A tyrosine set between a glutamate and a nearby aspartate marked this largely helical site on a tetratricopeptide repeat protein from Vibrio parahaemolyticus. The binder was a 117-residue nanobody. All structures and binding effects described here were computed, and none was measured at the bench.

Target sequence: RSSDLVLPTIALFINGQAVDGLGGPQPIDAIATMLQKHLPSPDEQLLKQVSELLQQGEHAQALSIIHTLPPELQERGDVKLAMADCLLETKQFDIAQELLNAIPLEYQDNYYKSLIAKLELHL

Starting nanobody: QVQLAESGGGLVQPGGSLRLSCSASGGTFSFDLMGWYRQAPGKQRELVASINSFPRERTNYADSVKGRFTISRDNVEKRVYLEMNNLKPEDTAVYYCNARDGDTRYWGQGTQVTVSS

In silico complex, binder last:
Amino acid sequence: RSSDLVLPTIALFINGQAVDGLGGPQPIDAIATMLQKHLPSPDEQLLKQVSELLQQGEHAQALSIIHTLPPELQERGDVKLAMADCLLETKQFDIAQELLNAIPLEYQDNYYKSLIAKLELHL
Amino acid sequence: QVQLAESGGGLVQPGGSLRLSCSASGGTFSFDLMGWYRQAPGKQRELVASINSFPRERTNYADSVKGRFTISRDNVEKRVYLEMNNLKPEDTAVYYCNARDGDTRYWGQGTQVTVSS
């Protein structure tokens, strides 16, 4: 008899093709985990937003998003450079100087040098 | 666990070209810094080239290789390349792929590049 249907069965389709799935009843956490395998992480989306805002000159908005990142991402040298860029543009020079002084040598590229030059024009 | 694998090394005559490739696997995030280092016998490991992608793509080169070497990155395949042109005997070294994820550094096993007549 058809009354013994096992529900729900979930299939994930990308461009018309099944790429993943879960059989039988599933908790929300299992469904979320399956979806996360195929989507950019929330942190990757936030970093992309910061990149776009900086390109648009929206340094205050970019800074507020950087502050929402997990602490381990805020410790990345490239994120620290972006944060310093935002701090300089929002005239928070003491904080920017402290951050730039802590940038490891490997990240001291032309972007870093441009931020140091901007800070030094203020001093 | 992050794993880096280099390829493309070999023996080449002066003036020749090589293309090094490094594949990255493991981890759940794009690396914030990738690059190439080299170490000749009896010398310290030195930076050759590096590439960042955030907030936008930036490259950096040692003075000794500027204009001859080009670093590039394929984010879809998670590979980094080093195009080496006009090679000189002083470029002879073991070349190491490097990736950085915050404070953690990962190294490949290295690939030998030998420039000799």
């Amino acid at each position: 008899r058809s009354s013994d249907l096992v529900l729900p069965t979930i299939a994930l389709f990308i461009n018309g093709q099944a790429v993943d799935g879960l059989g039988g009843p599933q908790p929300i956490d299992a469904i979320a985990t399956m979806l996360q395998k195929h989507l950019p992480s929330p942190d990757e989306q936030l970093l992309k937003q910061v990149s776009e805002l900086l390109q648009q000159g929206e340094h205050a908005q970019a800074l507020s998003i950087i502050h929402t990142l997990p602490p381990e991402l805020q410790e990345r040298g490239d994120v620290k450079l972006a944060m310093a860029d935002c701090l300089l543009e929002t005239k928070q020079f003491d904080i920017a100087q402290e951050l730039l002084n802590a940038i490891p040598l490997e990240y001291q590229d032309n972007y870093y040098k441009s931020l140091i030059a901007k800070l030094e024009l203020h001093l | 666990q992050v794993q880096l694998a280099e390829s493309g090394g070999g023996l080449v005559q002066p003036g020749g070209s090589l293309r090094l490739s490094c594949s990255a696997s493991g981890g759940t995030f794009s690396f914030d810094l990738m690059g190439w280092y080299r170490q000749a016998p009896g010398k310290q490991r030195e930076l050759v080239a590096s590439i960042n992608s955030f907030p936008r793509e930036r490259t950096n080169y040692a003075d000794s290789v500027k204009g001859r070497f080009t670093i590039s990155r394929d984010n879809v395949e998670k590979r980094v390349y080093l195009e080496m042109n006009n090679l000189k005997p002083e470029d002879t070294a073991v070349y190491y792929c490097n990736a950085r994820d915050g404070d953690t550094r990962y190294w490949g096993q290295g690939t030998q590049v030998t420039v000799s007549s």

Numbering runs sequentially along each chain and follows no antibody scheme. That tyrosine, Y107, initially met nanobody residues D32 and L33 of CDR1 and R100 of CDR3, while CDR2 reached from target L47 across to D109 and Y111. Each variant was built on and compared with the current lead, at first the starting design.

D32S left predicted binding about the same. The aspartate had formed a salt bridge with target R76 and a hydrogen bond to Y107, but sat near the like-charged D78. Serine only grazed R76, so lost attraction and relieved repulsion may have cancelled.

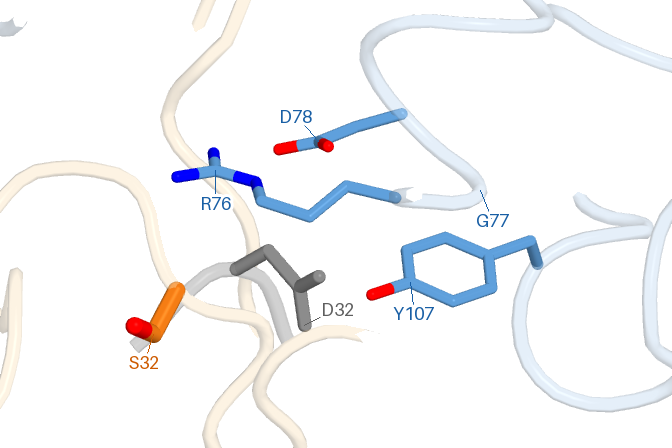
D32S is shown with the old side chain in gray, the new in orange, and target R76, D78 and Y107 in blue. Here and below, any dashes link polar atoms that lie close in one sampled model; a bond that most other predictions lack is treated as absent in the text.

F54N, in CDR2, made a far poorer predicted binder. The phenylalanine had rested against target L47, V50, D78, V79 and A82, a mostly hydrophobic patch that a small polar amide would probably cover badly. The variant could not be placed reliably on the target.

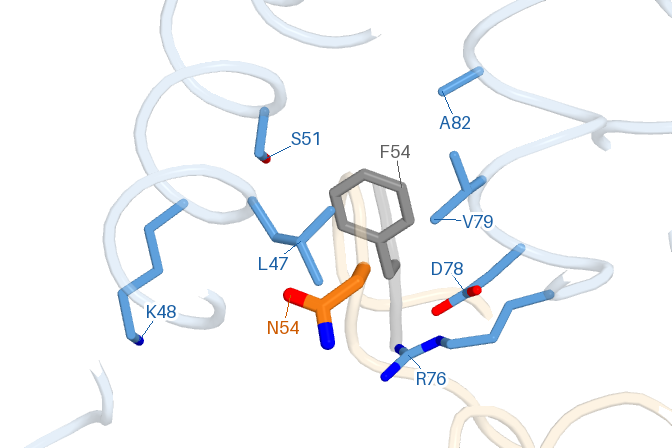
F54N is shown with target L47, D78, V79 and A82.

With R58K, also in CDR2, predicted binding was much weaker. Arginine had paired with target D109 and lain against Y111. Lysine kept the charge but gave no dependable model of the complex, suggesting that charge alone was insufficient here.

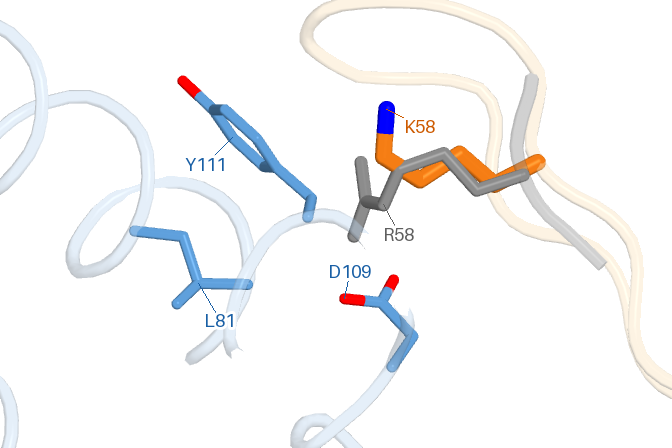
R58K appears beside target L81, D109 and Y111.

The D32R variant was expected to be a weaker binder. The contacts with target R76, D78 and Y107 disappeared, although binder F31 now reached target L47. Arginine found no stable partner, perhaps because it was too long or was repelled by R76.

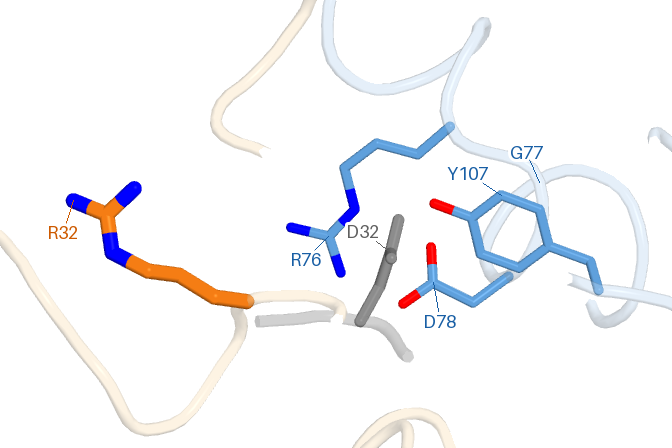
D32R is drawn with target R76, D78 and Y107.

Together, F29I and P55S greatly weakened predicted binding. Binder F29 had made no lasting contact, whereas P55 had nestled against target L54 and Y111, its backbone hydrogen-bonded to S51. Losing the proline seemed the likelier cause, but the variant's placement was uncertain and neither substitution was tested alone.

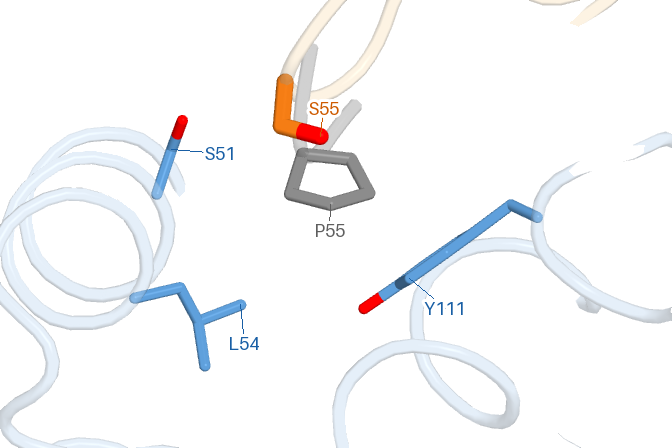
P55S is shown among target S51, L54 and Y111.

F54H was a much poorer predicted binder, with no trustworthy binding geometry. Histidine retained an aromatic ring, but one that was smaller and presumably too polar for target L47, V50 and V79.

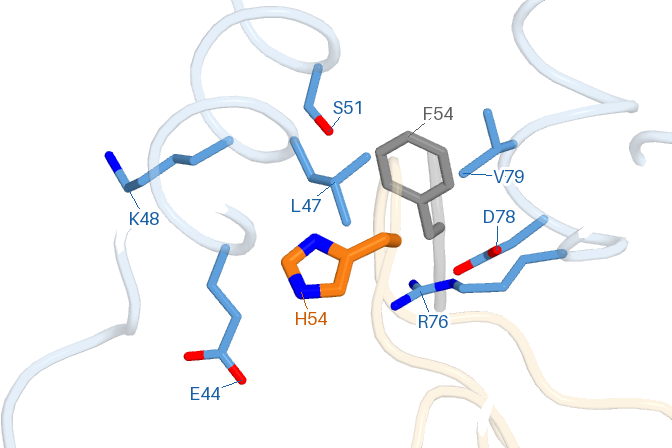
F54H appears with target L47, S51, D78 and V79.

When S30P was combined with R58K, predicted binding was far weaker. Proline, like serine, merely brushed target E44 and R76. Lysine touched target D109 and Y111 without the salt bridge, and its earlier result suggested that it could account for the drop by itself.

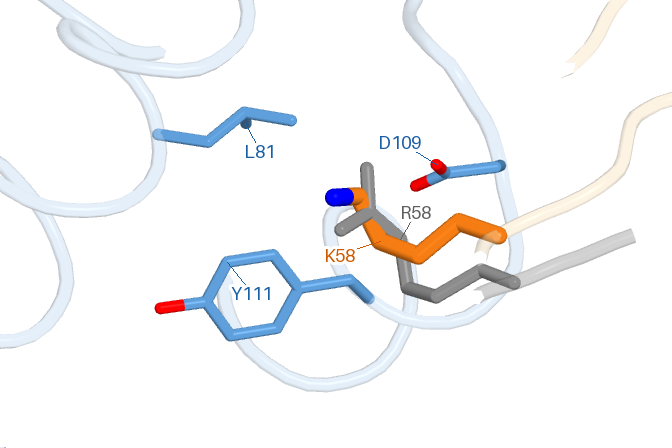
R58K is drawn with target L81, D109 and Y111.

The variant carrying N52R and D103Q was expected to be a much weaker binder. The new arginine lay against target Y107 and replaced asparagine's hydrogen bond to D109 with a salt bridge, while binder R58 lost its own bridge to D109. The arginines may have competed. Binder position 103 made no stable contact either way, though its effect was not isolated.

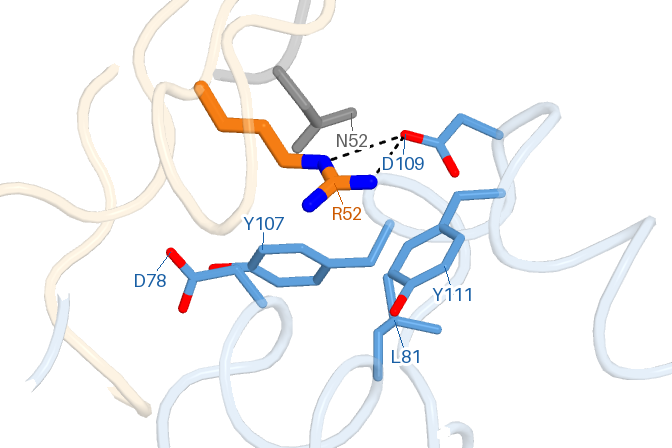
N52R is shown with target D78, Y107, D109 and Y111.

F54I made little difference to predicted binding, and the current lead stayed. Isoleucine touched only target L47 and D78, adding a backbone hydrogen bond to the latter. Binder D32 lost its salt bridge, but S30 gained hydrogen bonds to target E44 and R76, and the binder's F31 backbone gained one to R76. These may have offset the smaller hydrophobic footprint.

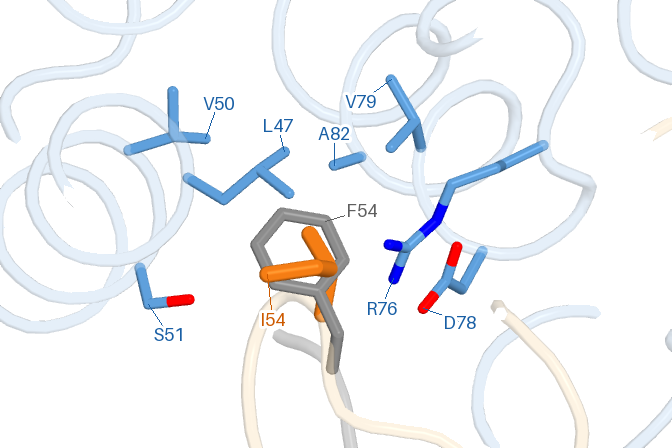
F54I appears among target L47, V50, D78, V79 and A82.

D32N gave a better predicted binder and became the current lead. Asparagine gave up the salt bridge but still touched target R76 and hydrogen-bonded to Y107, while binder R100 no longer leaned on that tyrosine. Repulsion from target D78 gave way to a hydrogen bond. Unlike serine, the amide apparently shed the charge while keeping useful polar contacts.

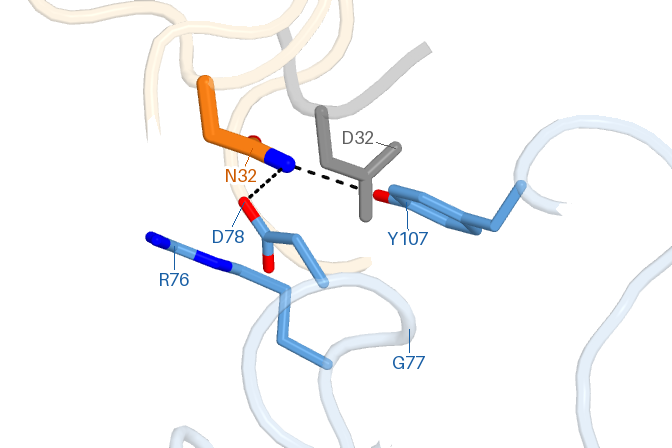
D32N is drawn beside target R76, D78 and Y107.

On this background, N52T left predicted binding essentially unchanged and was not kept. N52 had by now settled against target D78, whereas threonine only skimmed D78 and Y107. Binder N32 lost its bond to D78, possibly balanced by new contacts from binder L47 and S50 to target E106, and from binder R58 to target D109.

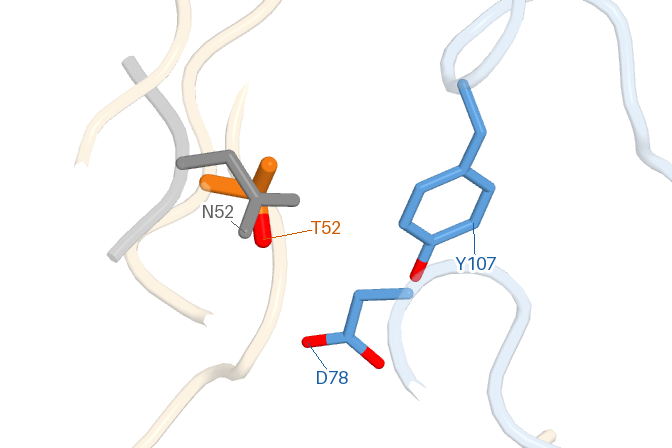
N52T is shown with target D78 and Y107.

With R100V, predicted binding was weaker. Arginine had lain against target E106 and formed a salt bridge with it. The short, neutral valine held no contact, so losing that pairing was the likely cost.

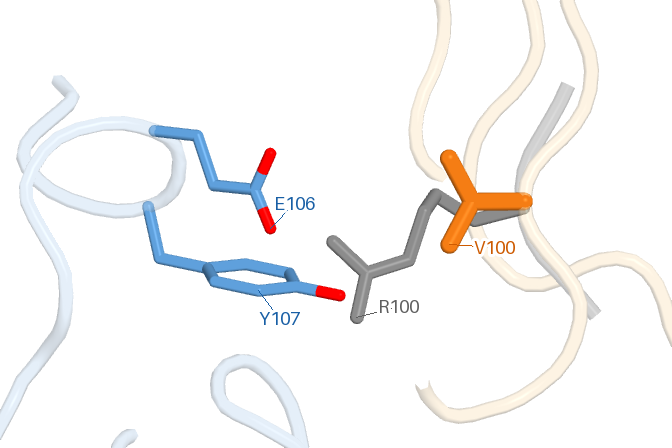
R100V appears with target E106 and Y107.

R58V produced a far poorer predicted binder. Valine touched target D109 and Y111 without a salt bridge, and binder N32 lost its hold on target R76 and Y107. The branched side chain may have disturbed how the nanobody sat.

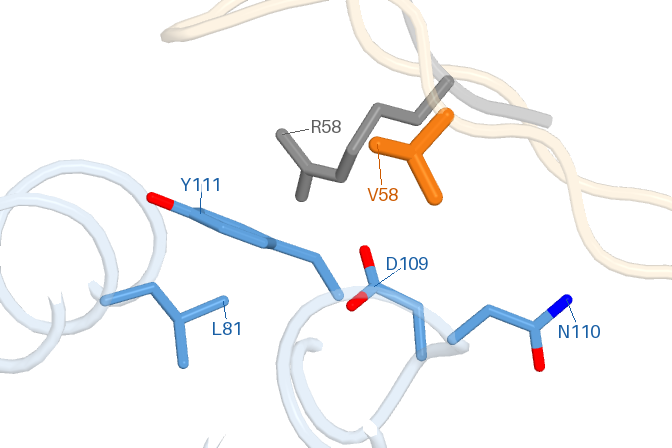
R58V is drawn with target D109, N110 and Y111.

The F54Y variant was expected to be a far weaker binder and yielded no reliable complex. It differed by a single hydroxyl, for which the patch around target V50, V79 and A82 probably offered neither room nor a good partner.

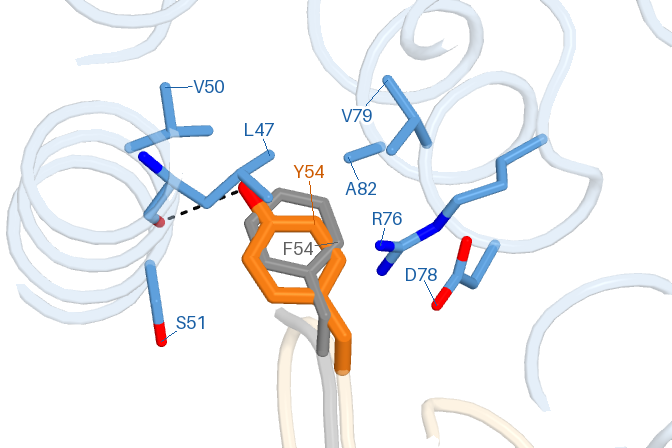
F54Y is shown among target L47, V50, V79 and A82.

F54L weakened predicted binding. Leucine kept target D78 and V79 and picked up S51, but lost L47, V50 and A82. The nanobody shifted, gaining contacts such as a salt bridge from its E77 to target K37, while its N32 lost the bond to target D78 and its N60 left target D109. Hydrophobicity without the matching shape seemed insufficient.

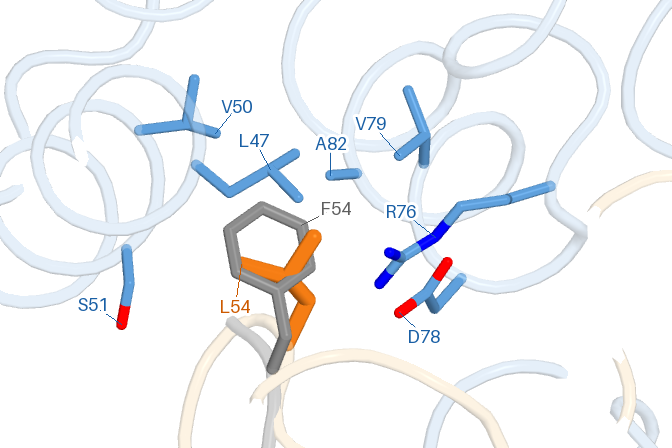
F54L appears with target L47, S51, D78 and V79.

R105Y, in CDR3, was a poorer predicted binder. A salt bridge to target E106 became a hydrogen bond, binder R100 lost its close packing against E106, and binder N32 lost its bond to target D78. The glutamate appeared to prefer positively charged partners.

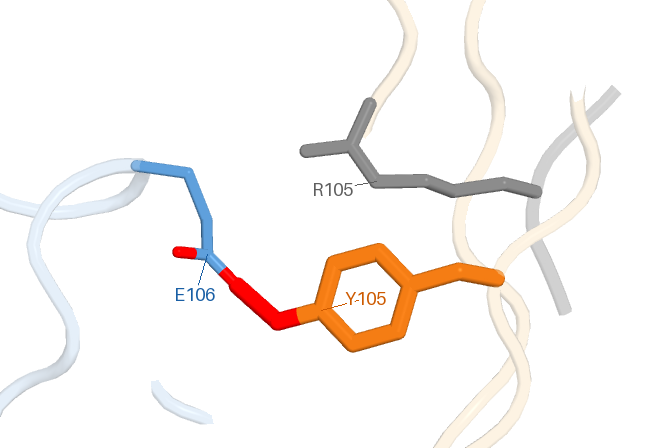
R105Y is drawn beside target E106.

With R58A, predicted binding was stronger, and this variant became the current lead. Alanine gave up the salt bridge and target Y111 but touched D109, and binder R100 packed less against target E106. In return, the backbone of binder T59 made two hydrogen bonds with target N110, and binder P55 reached target A82. The salt bridge was therefore dispensable. A methyl group plausibly let the backbone approach, whereas lysine and valine sacrificed arginine's interactions without making that room.

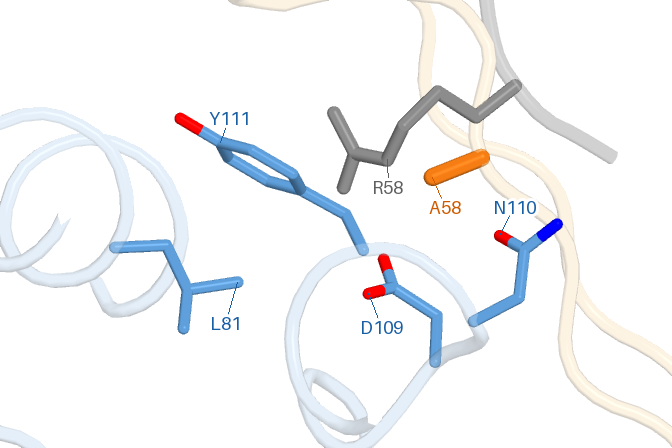
R58A is shown with target D109, N110 and Y111.

R56A with T59V was expected to be a weaker binder. Valine preserved both backbone bonds to target N110, while alanine lost the arginine's contact with Y111. Binder P55 traded packing against target A82 for S51, and binder S50 gained a bond to target E106. These contacts did not settle which substitution was responsible.

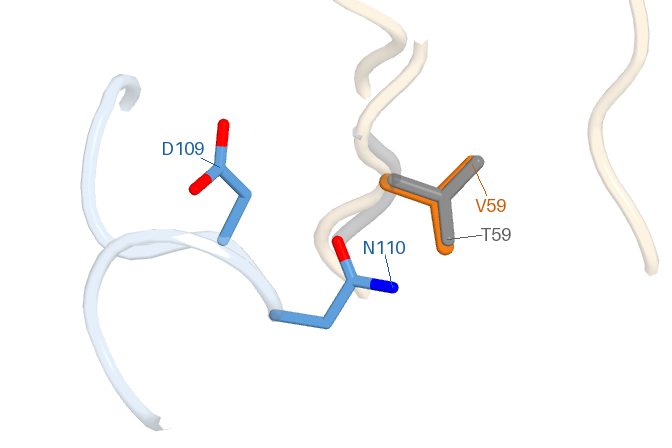
T59V appears beside target D109 and N110.

Pairing S50N with N52T made a better predicted binder, and both were kept. Serine had hardly reached target E106, but asparagine hydrogen-bonded to its backbone. Threonine exchanged the hydrogen bond that N52 now made with target D78 for packing against Y107, and binder R56 left target Y111. N52T alone had been neutral on an earlier lead, so the gain could have come from S50N, the pairing or the changed background.

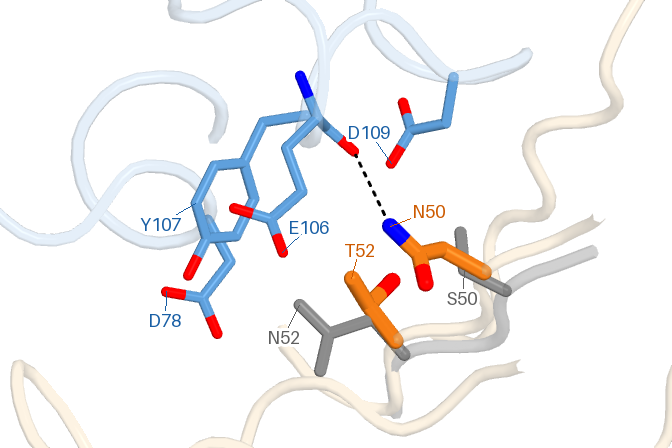
S50N and N52T are drawn with target D78, E106, Y107 and D109.

That variant, carrying D32N, S50N, N52T and R58A, was the best overall. It was a far better predicted binder than the starting nanobody, and its interface was modelled with confidence.

Final nanobody: QVQLAESGGGLVQPGGSLRLSCSASGGTFSFNLMGWYRQAPGKQRELVANITSFPREATNYADSVKGRFTISRDNVEKRVYLEMNNLKPEDTAVYYCNARDGDTRYWGQGTQVTVSS

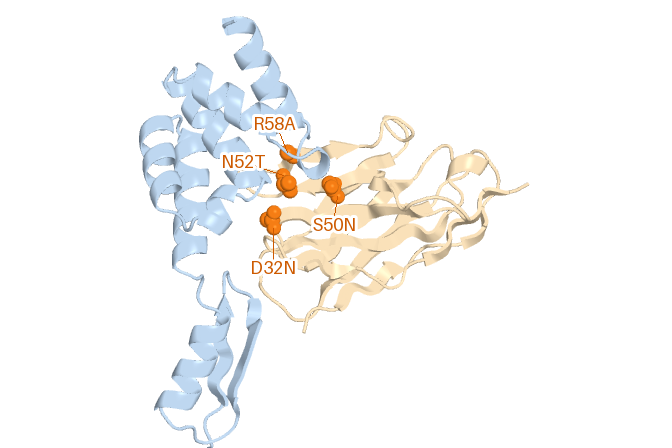
The whole final complex is shown with the target in pale blue, the binder in pale orange, and side chains that differ from the start as orange spheres.

The predictions favored a hydrophobic anchor in CDR2, with binder F54 against target L47, V50, V79 and A82, and binder P55 alongside on target L54 and Y111. Isoleucine was tolerated at position 54, but leucine was disfavored, and asparagine, histidine and tyrosine strongly so. Around target E106, they favored keeping both CDR3 arginines, R100 and R105, and adding the binder's N50 and T52 together to engage that glutamate's backbone and the neighboring Y107.

Elsewhere, the predictions rewarded fit over salt bridges. Binder position 32, between the opposite charges of target R76 and D78, did best with a neutral amide and poorly with arginine. Binder position 58 did best with alanine, with the adjacent backbone bonded to target N110. Arginine was workable there, while lysine and valine were the side chains to avoid.